# Shaping a minibinder for a bacterial glyoxalase-like domain protein

Let us begin with an arginine. It stands on a strand of our target, a bacterial glyoxalase-like domain protein, offering positive charge and hydrogen bonds in a site lined with aromatic rings and glycine-rich loops.

Here is the target: MFDHVIKVAFVVEDVAQAVEFYTQTLDLEVEARYPSGAGQGEDFVFLKSKTIYVELLPRKAMGGAPVGFHHLAFKADNVDTRLAELKRRGATITAEAFDAGVGGIRLGDFEGPGGVLLRLFSKPGL

And here is our starting design, a helical minibinder of 64 residues: METPSERIVQLLRKYYAETGNFRKALAAIEANPKLTPDEYKILKALYRELEEAGDKRLKRYLTI

Co-folded model of the target and the binder:
Amino acid sequence: MFDHVIKVAFVVEDVAQAVEFYTQTLDLEVEARYPSGAGQGEDFVFLKSKTIYVELLPRKAMGGAPVGFHHLAFKADNVDTRLAELKRRGATITAEAFDAGVGGIRLGDFEGPGGVLLRLFSKPGL
Amino acid sequence: METPSERIVQLLRKYYAETGNFRKALAAIEANPKLTPDEYKILKALYRELEEAGDKRLKRYLTI
């Protein structure tokens, strides 16, 4: 069973500026920052809304990926099992289950209509 | 099979952010003197993914 959409992720040019917008204009809170590998100030940022997270992906870590919408993530209680079920249902799996290397987060990817990136996401405590 | 995949993913992000190039990033990981045999197997699988499916497949590992 897929529980719900847990996160939408955006590539941003300026992480600090984007954080300012979401916290000041939209009253979201920074819940977590994880290092992206791109250096100081270039973190993955999770902003908490009432229902889902907004994740900011620093463009500097993305190898020239376009600014804007990147992916939608669905909560899964077990990413590995849910990916296997998606495959049985005919979805194109684009990343087998893997550990994100931070936060105890496990991920797996599949493709939606039109080639959209969709992600399964689990994290302890969520 | 899975451990220590976290370390390889972290290194992949680091070196890709520095070089902008997956082949260079994998080479930088390979030059790491403390790779375990299991980590080396993971690295070889990543080279294979890059050769077979290109940058698009490996970009999945860059993000959360």

Every structure and binding outcome we discuss is predicted by computer, not measured.

That arginine is the target's Arg119. The binder meets it with the end of helix 4 and a short tail, Thr63 and Ile64, while helix 1 lies against the target loops carrying Ser36 and Gly101. All edits are to the binder, and each variant is compared with the best design so far, which we call the template.

## Arg13Phe and Tyr61Ser

With phenylalanine in place of Arg13 and serine in place of Tyr61, the design is far less likely to bind, by the model. In the template, Arg13 lies against the target's Ser36 and Phe44 and hydrogen-bonds to its Ala100 backbone, while Tyr61 meets target Phe98. Phenylalanine cannot supply that bond, and serine has no ring, so either loss could explain why the variant finds no reliable position.

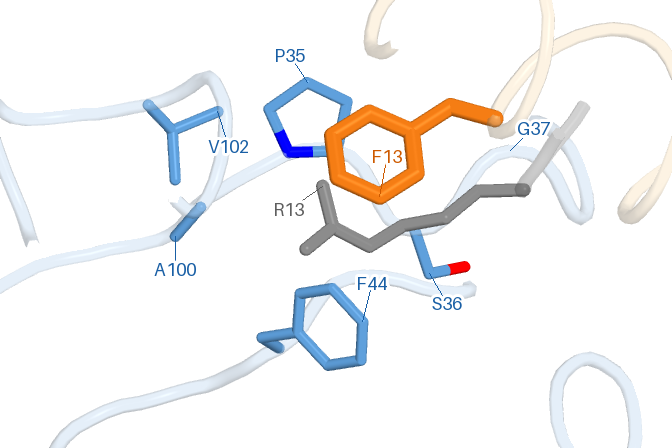
Phenylalanine in place of Arg13, overlaid on the template's pose, with the old side chain gray, the new one orange, and target residues including Ser36, Phe44 and Ala100 blue. In every panel, a dashed line is a polar contact in that particular model; only those that persist from model to model count as bonds in the text.

## Ser5Ala, Ala17Val, Arg60Lys and Thr63Ser

Now take alanine in place of Ser5, valine in place of Ala17, lysine in place of Arg60 and serine in place of Thr63. Predicted binding becomes far less likely. The original residues touch widely spread parts of the target, including Asp99, Ala38, Asp109 and Leu57, respectively. With no trustworthy new pose, we cannot single out a cause.

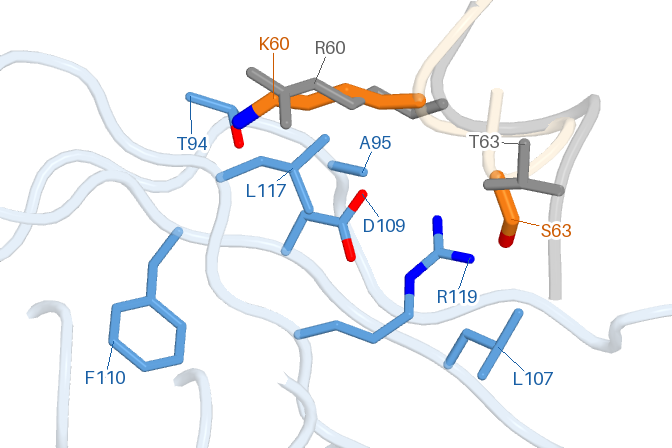
Serine in place of Thr63 and lysine in place of Arg60, overlaid on the template's pose near target Ala95, Asp109 and Arg119.

## Val9His, Thr63Leu and Ile64Glu

Histidine in place of Val9, leucine in place of Thr63 and glutamate in place of Ile64 make binding much less likely in the model. Val9 only grazes the target, but Thr63 hydrogen-bonds to its Arg119, and Ile64 nestles among its Tyr34, Phe44 and Phe46. Removing a hydroxyl or putting a charge among those rings could each unseat the tail.

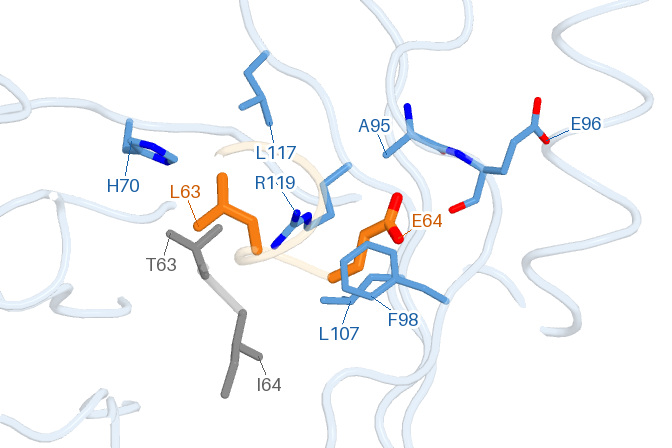
Glutamate in place of Ile64 and leucine in place of Thr63, superimposed on the template's pose beside target His70, Phe98 and Arg119.

## Glu6Arg, Gln10Glu, Tyr61Phe and Ile64Glu

This variant has arginine in place of Glu6, glutamate in place of Gln10, phenylalanine in place of Tyr61 and glutamate in place of Ile64. The model finds it far less likely to bind. Glu6 and Gln10 both rest on target Gly101, and Gln10 hydrogen-bonds to its backbone. Glutamate lacks glutamine's donor group, though the charge at position 64 is also a suspect.

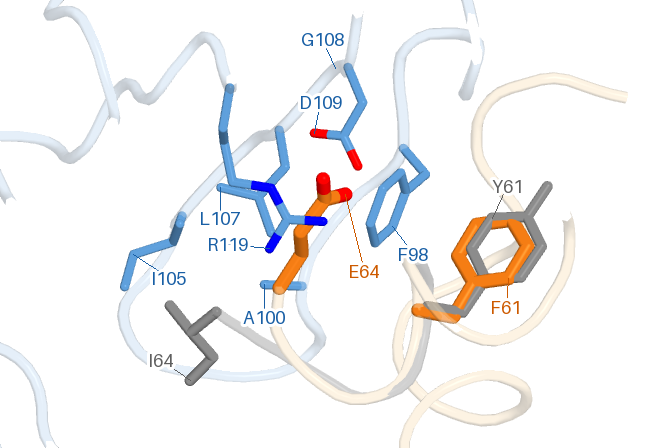
Glutamate in place of Ile64 and phenylalanine in place of Tyr61, overlaid on the template's pose near target Phe98, Ile105 and Arg119.

## Ile64Arg

Arginine in place of Ile64, on its own, leaves the design far less likely to bind, by the model. Besides the aromatic rings, isoleucine touches the target's Val102 and Ile105, and its backbone bonds to target Lys7 and Arg119. Arginine yields no dependable pose. A long, positive side chain probably suits neither the greasy pocket nor those positive neighbours.

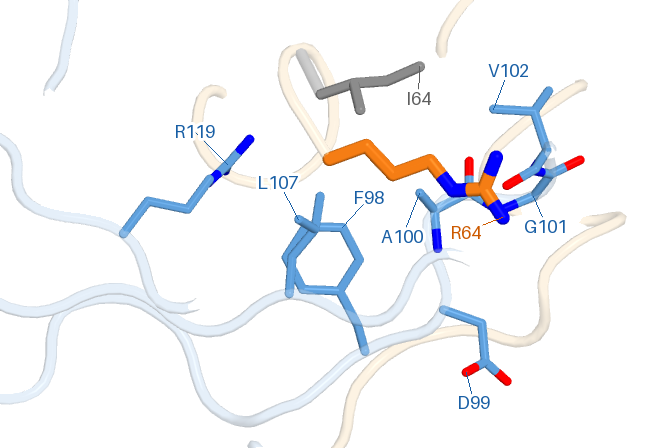
Arginine in place of Ile64, laid over the template's pose beside target Val102, Leu107 and Arg119.

## Arg60Lys

Lysine in place of Arg60 makes the design more likely to bind, by the model. Arginine contacts the target's Ala95, Asp109 and Leu117, with a backbone bond to Arg119. Of these, lysine keeps only Ala95, and it adds Phe98. Meanwhile the binder's Ile64 trades target Ile105 for Ala100 and Leu107, so the slimmer side chain may let the tail settle differently. We carry Lys60 forward.

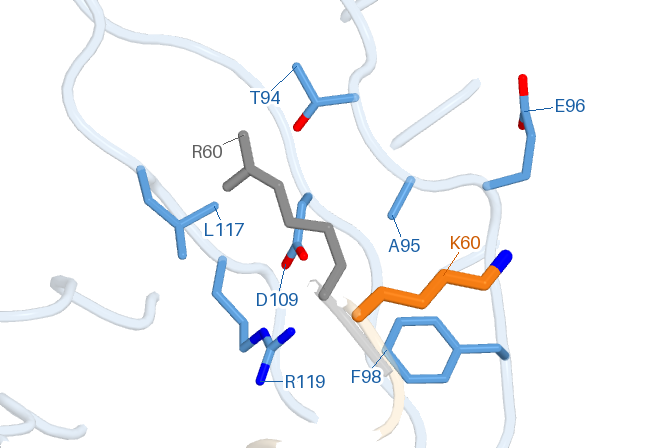
Lysine in place of Arg60, with target Ala95, Phe98, Asp109 and Arg119.

## Ser5Arg, Gln10His and Arg13Lys

With arginine in place of Ser5, histidine in place of Gln10 and lysine in place of Arg13, modelled binding is much less likely. Gln10 and Arg13 tie helix 1 to the target backbone at Gly101 and Ala100. Lysine keeps the charge and histidine can hydrogen-bond, so reach and geometry may matter, although the added bulk at position 5 could contribute.

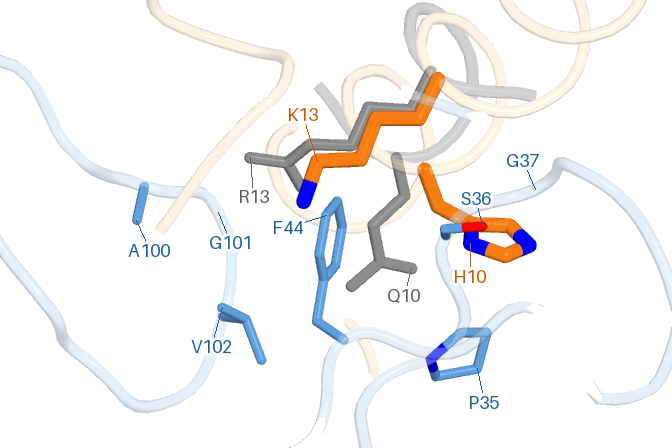
Lysine in place of Arg13 and histidine in place of Gln10, with target Ser36, Phe44, Ala100 and Gly101.

## Glu2Met and Tyr16Pro

Consider methionine in place of Glu2 and proline in place of Tyr16. The prediction is a design far less likely to bind. Glu2 has no lasting target contact, whereas Tyr16 leans on target Gly63. Proline removes that ring and lacks the backbone hydrogen a helix needs, so it plausibly disrupts helix 1.

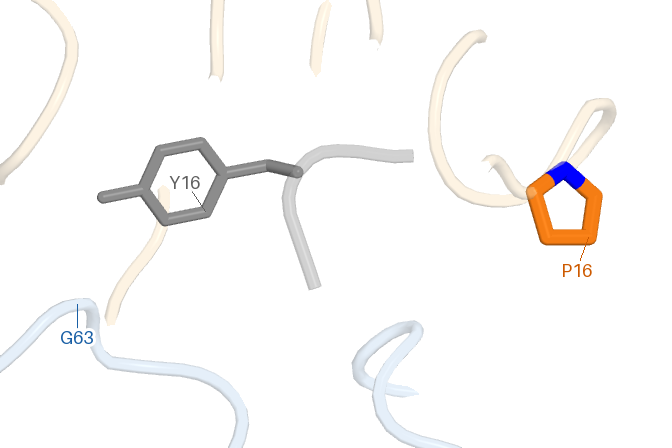
Proline in place of Tyr16, overlaid on the template's pose next to target Gly63.

## Gln10Leu, Lys14Asn and Thr63Leu

Leucine in place of Gln10, asparagine in place of Lys14 and leucine in place of Thr63 sharply lower the computed likelihood of binding. Lys14 merely brushes target Gly37. The leucines seem likelier causes, since their side chains cannot replace the hydrogen bonds to target Gly101 and Arg119.

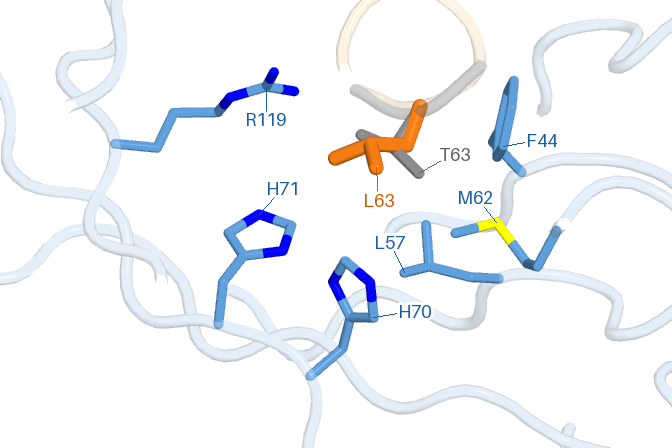
Leucine in place of Thr63, with target Leu57, Met62, His70 and Arg119.

## Glu6Tyr, Tyr61Val and Ile64Lys

Here we have tyrosine in place of Glu6, valine in place of Tyr61 and lysine in place of Ile64. By the model, binding is far less likely. The ring that meets target Phe98 is gone, and a charge again replaces the tail's hydrophobic side chain. That fits the earlier variants at position 64, without isolating lysine's effect.

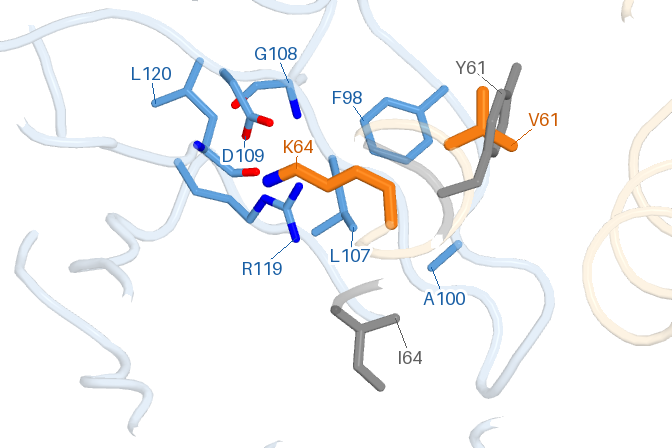
Lysine in place of Ile64 and valine in place of Tyr61, superimposed on the template's pose near target Phe98, Leu107 and Arg119.

## Val9Ile, Tyr16Gly, Arg23Glu and Ile64Pro

Combine isoleucine in place of Val9, glycine in place of Tyr16, glutamate in place of Arg23 and proline in place of Ile64, and the model rates binding much less likely. Glycine leaves no side chain to meet target Gly63 and may loosen the helix. Proline is nonpolar, but it constrains the very backbone that bonds to target Lys7 and Arg119.

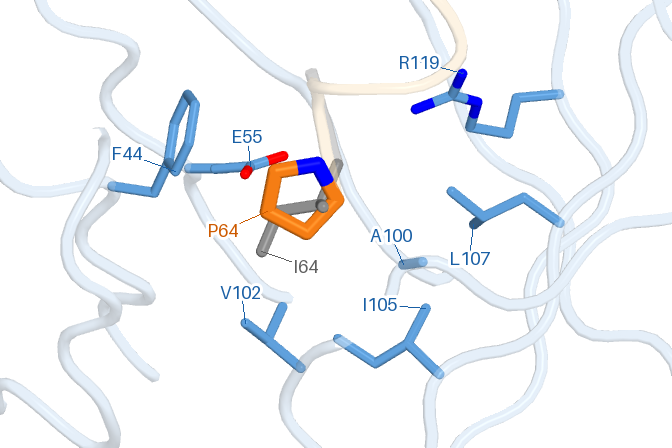
Proline in place of Ile64, with target Phe44, Val102, Leu107 and Arg119.

## Arg13Phe

Phenylalanine in place of Arg13, now alone, gives a variant far less likely to bind in the prediction. No convincing pose remains, so this edit does harm even with Tyr61 intact. A ring might in principle pair with target Phe44, but apparently it cannot make up for arginine's charge, reach or bond to target Ala100.

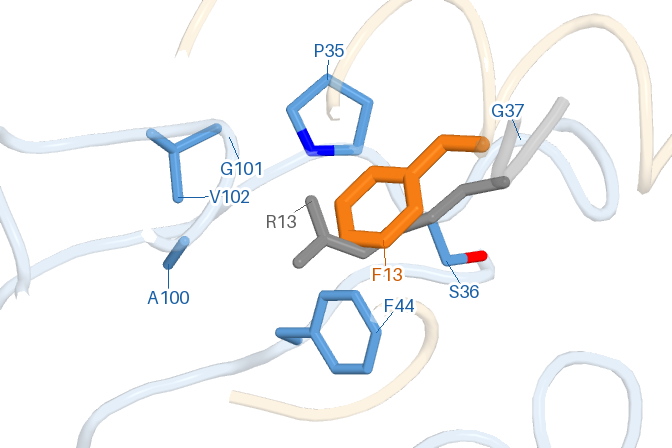
Phenylalanine in place of Arg13, with target Ser36, Phe44 and Ala100.

## Leu62Ile

With isoleucine in place of Leu62, the design is about as likely to bind as before, by the model. Leucine skims the target's Phe44, Ala61 and Met62, while isoleucine sits more fully against Met62. This peripheral position seems to accept either shape, and the template keeps leucine.

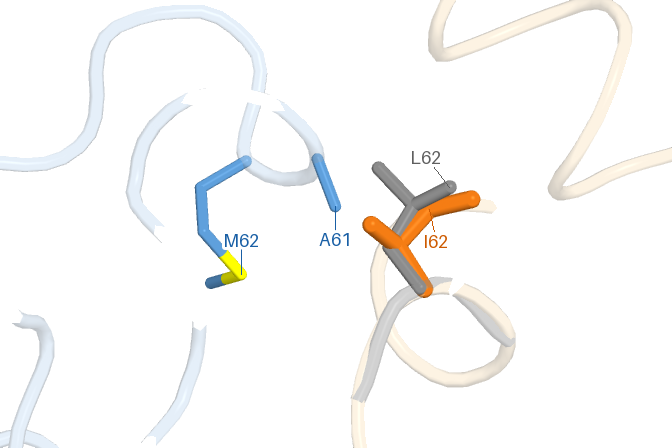
Isoleucine in place of the binder's Leu62, with target Ala61 and Met62.

## Glu6Asp and Thr63Ser

Aspartate in place of Glu6 and serine in place of Thr63 make predicted binding more likely. Aspartate still touches target Gly101. Serine lets go of target Met62 and His70 but keeps Leu57 and the hydrogen bonds to Arg119, while the binder's Ile64 swaps target Leu107 for Ile105. Both edits trim a side chain and preserve its functional group, perhaps easing the fit. We cannot divide the credit, and both enter the template.

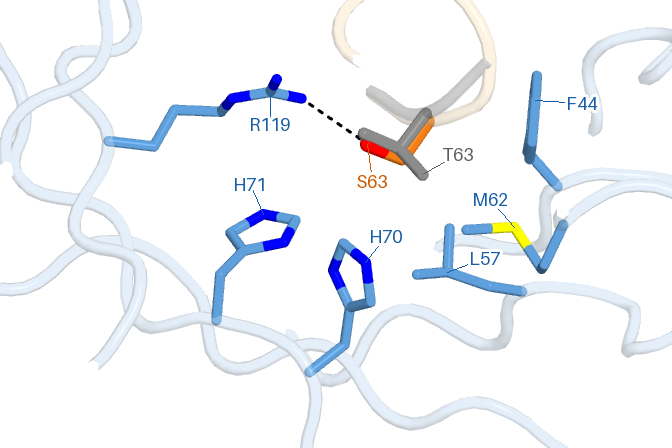
Serine in place of Thr63, with target Leu57, Met62, His70 and Arg119.

## Val9Glu, Arg13Ala and Tyr61Met

Take glutamate in place of Val9, alanine in place of Arg13 and methionine in place of Tyr61. This variant is far less likely to bind, the model says. Alanine cannot reproduce arginine's bond to target Ala100, glutamate brings charge to a nonpolar contact with target Gly101, and methionine offers target Phe98 no ring. Any of these could contribute.

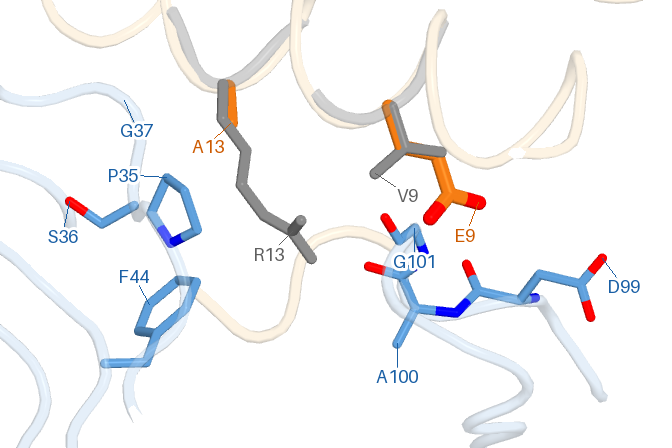
Alanine in place of Arg13 and glutamate in place of Val9, overlaid on the template's pose near target Phe44, Asp99, Ala100 and Gly101.

## Ser5Thr, Val9Ile, Asn32Lys and Tyr40Lys

Now we have threonine in place of Ser5, isoleucine in place of Val9, and lysine in place of both Asn32 and Tyr40. The model finds this variant more likely to bind. Where valine meets target Gly101, the larger isoleucine spans Asp99, Ala100 and Gly101, and the binder's Ser63 picks up target Met62. Threonine only grazes Asp99, and neither lysine has a steady target partner. Isoleucine is a plausible but unproven cause, and all four edits go forward.

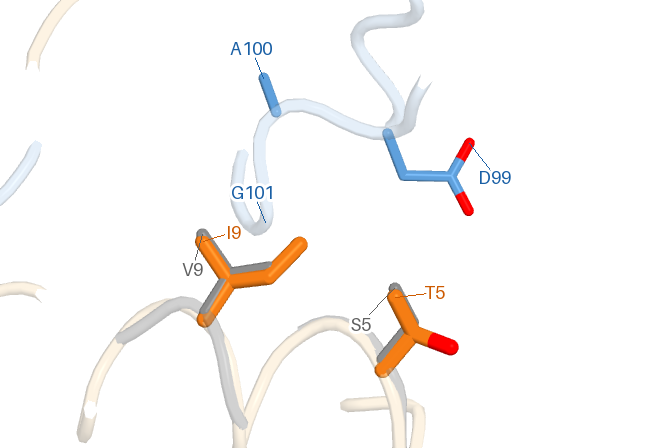
Isoleucine in place of Val9 and threonine in place of Ser5, with target Asp99, Ala100 and Gly101.

## Met1Gly, Glu2Met and Ala17Val

With glycine in place of Met1, methionine in place of Glu2 and valine in place of Ala17, binding is more likely, by the model. The first two positions make no stable target contact before or after. Valine extends alanine's contact with target Ala38 to Gly37 and Ala61, so filling space between these loops may explain the gain, though no variant tests it alone. The template takes all three.

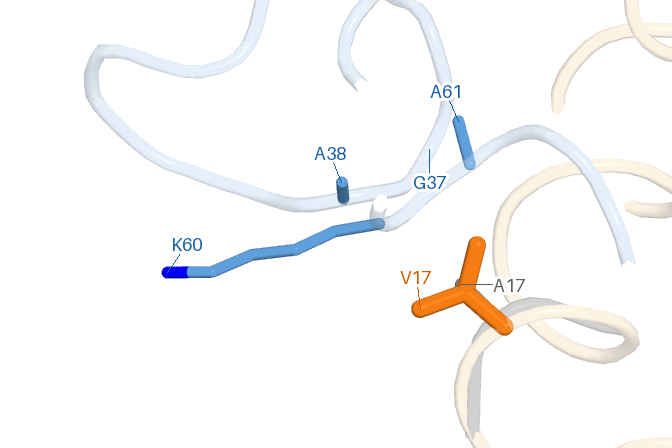
Valine in place of Ala17, with target Gly37, Ala38 and Ala61.

## Arg13Leu, Val17Glu, Lys60Gln and Leu62Asn

Leucine in place of Arg13, glutamate in place of Val17, glutamine in place of Lys60 and asparagine in place of Leu62 make modelled binding far less likely. Leucine cannot form arginine's bond to target Ala100, and glutamate puts charge beside target Ala38 and Ala61. Lysine's contacts with target Ala95 and Phe98 may suffer too, but there is no credible pose to check.

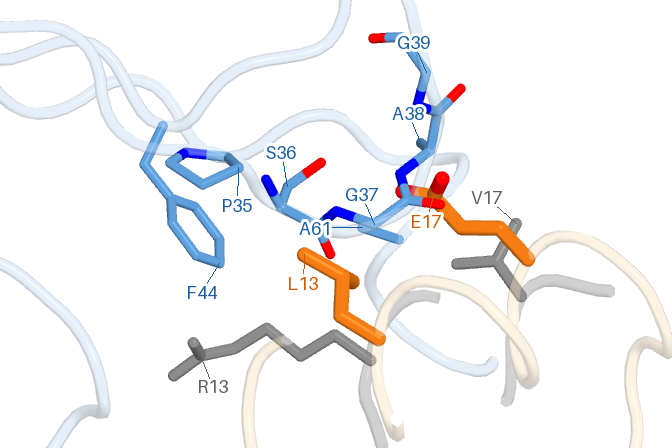
Leucine in place of Arg13 and glutamate in place of Val17, laid over the template's pose near target Ser36, Ala38, Phe44 and Ala61.

## What this target wants

The best design is the template that emerges from the Gly1, Met2 and Val17 edits. It also carries Thr5, Asp6, Ile9, Lys32, Lys40, Lys60 and Ser63, and by the model it is far more likely to bind than the starting design.

Its sequence is: GMTPTDRIIQLLRKYYVETGNFRKALAAIEAKPKLTPDEKKILKALYRELEEAGDKRLKKYLSI

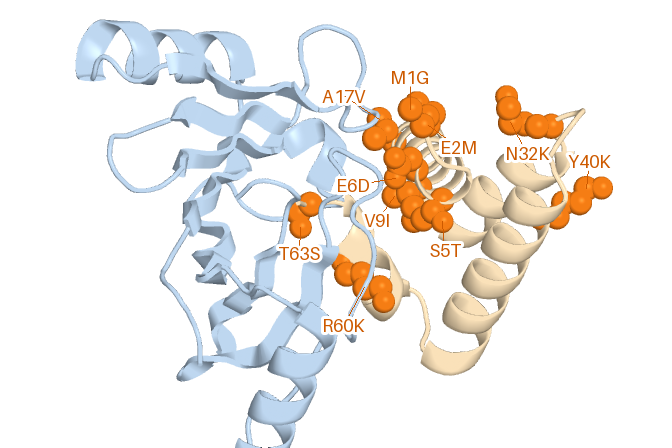
The whole final complex, with the target pale blue, the binder pale orange and side chains that differ from the start as orange spheres.

At the binder's tail, the predictions favor isoleucine at 64, seated among the target's Tyr34, Phe44 and Phe46, and a small hydroxyl side chain at 63 to bond with target Arg119. Just upstream they favor lysine over arginine at 60, with Tyr61 retained against target Phe98, although that tyrosine is never edited alone.

Along helix 1, they favor Arg13 and Gln10 bonding to the target backbone at Ala100 and Gly101, flanked by branched hydrophobic side chains at 9 and 17. They disfavor replacing Arg13 or putting charge at 64 and, on the evidence of combined edits only, leucine at 63, proline at 64 and helix breakers at 16.

Treat such combinations cautiously. Ile9, Val17, Lys60 and Ser63 each appear in a variant predicted to be far less likely to bind, yet all belong to the design the predictions favor most.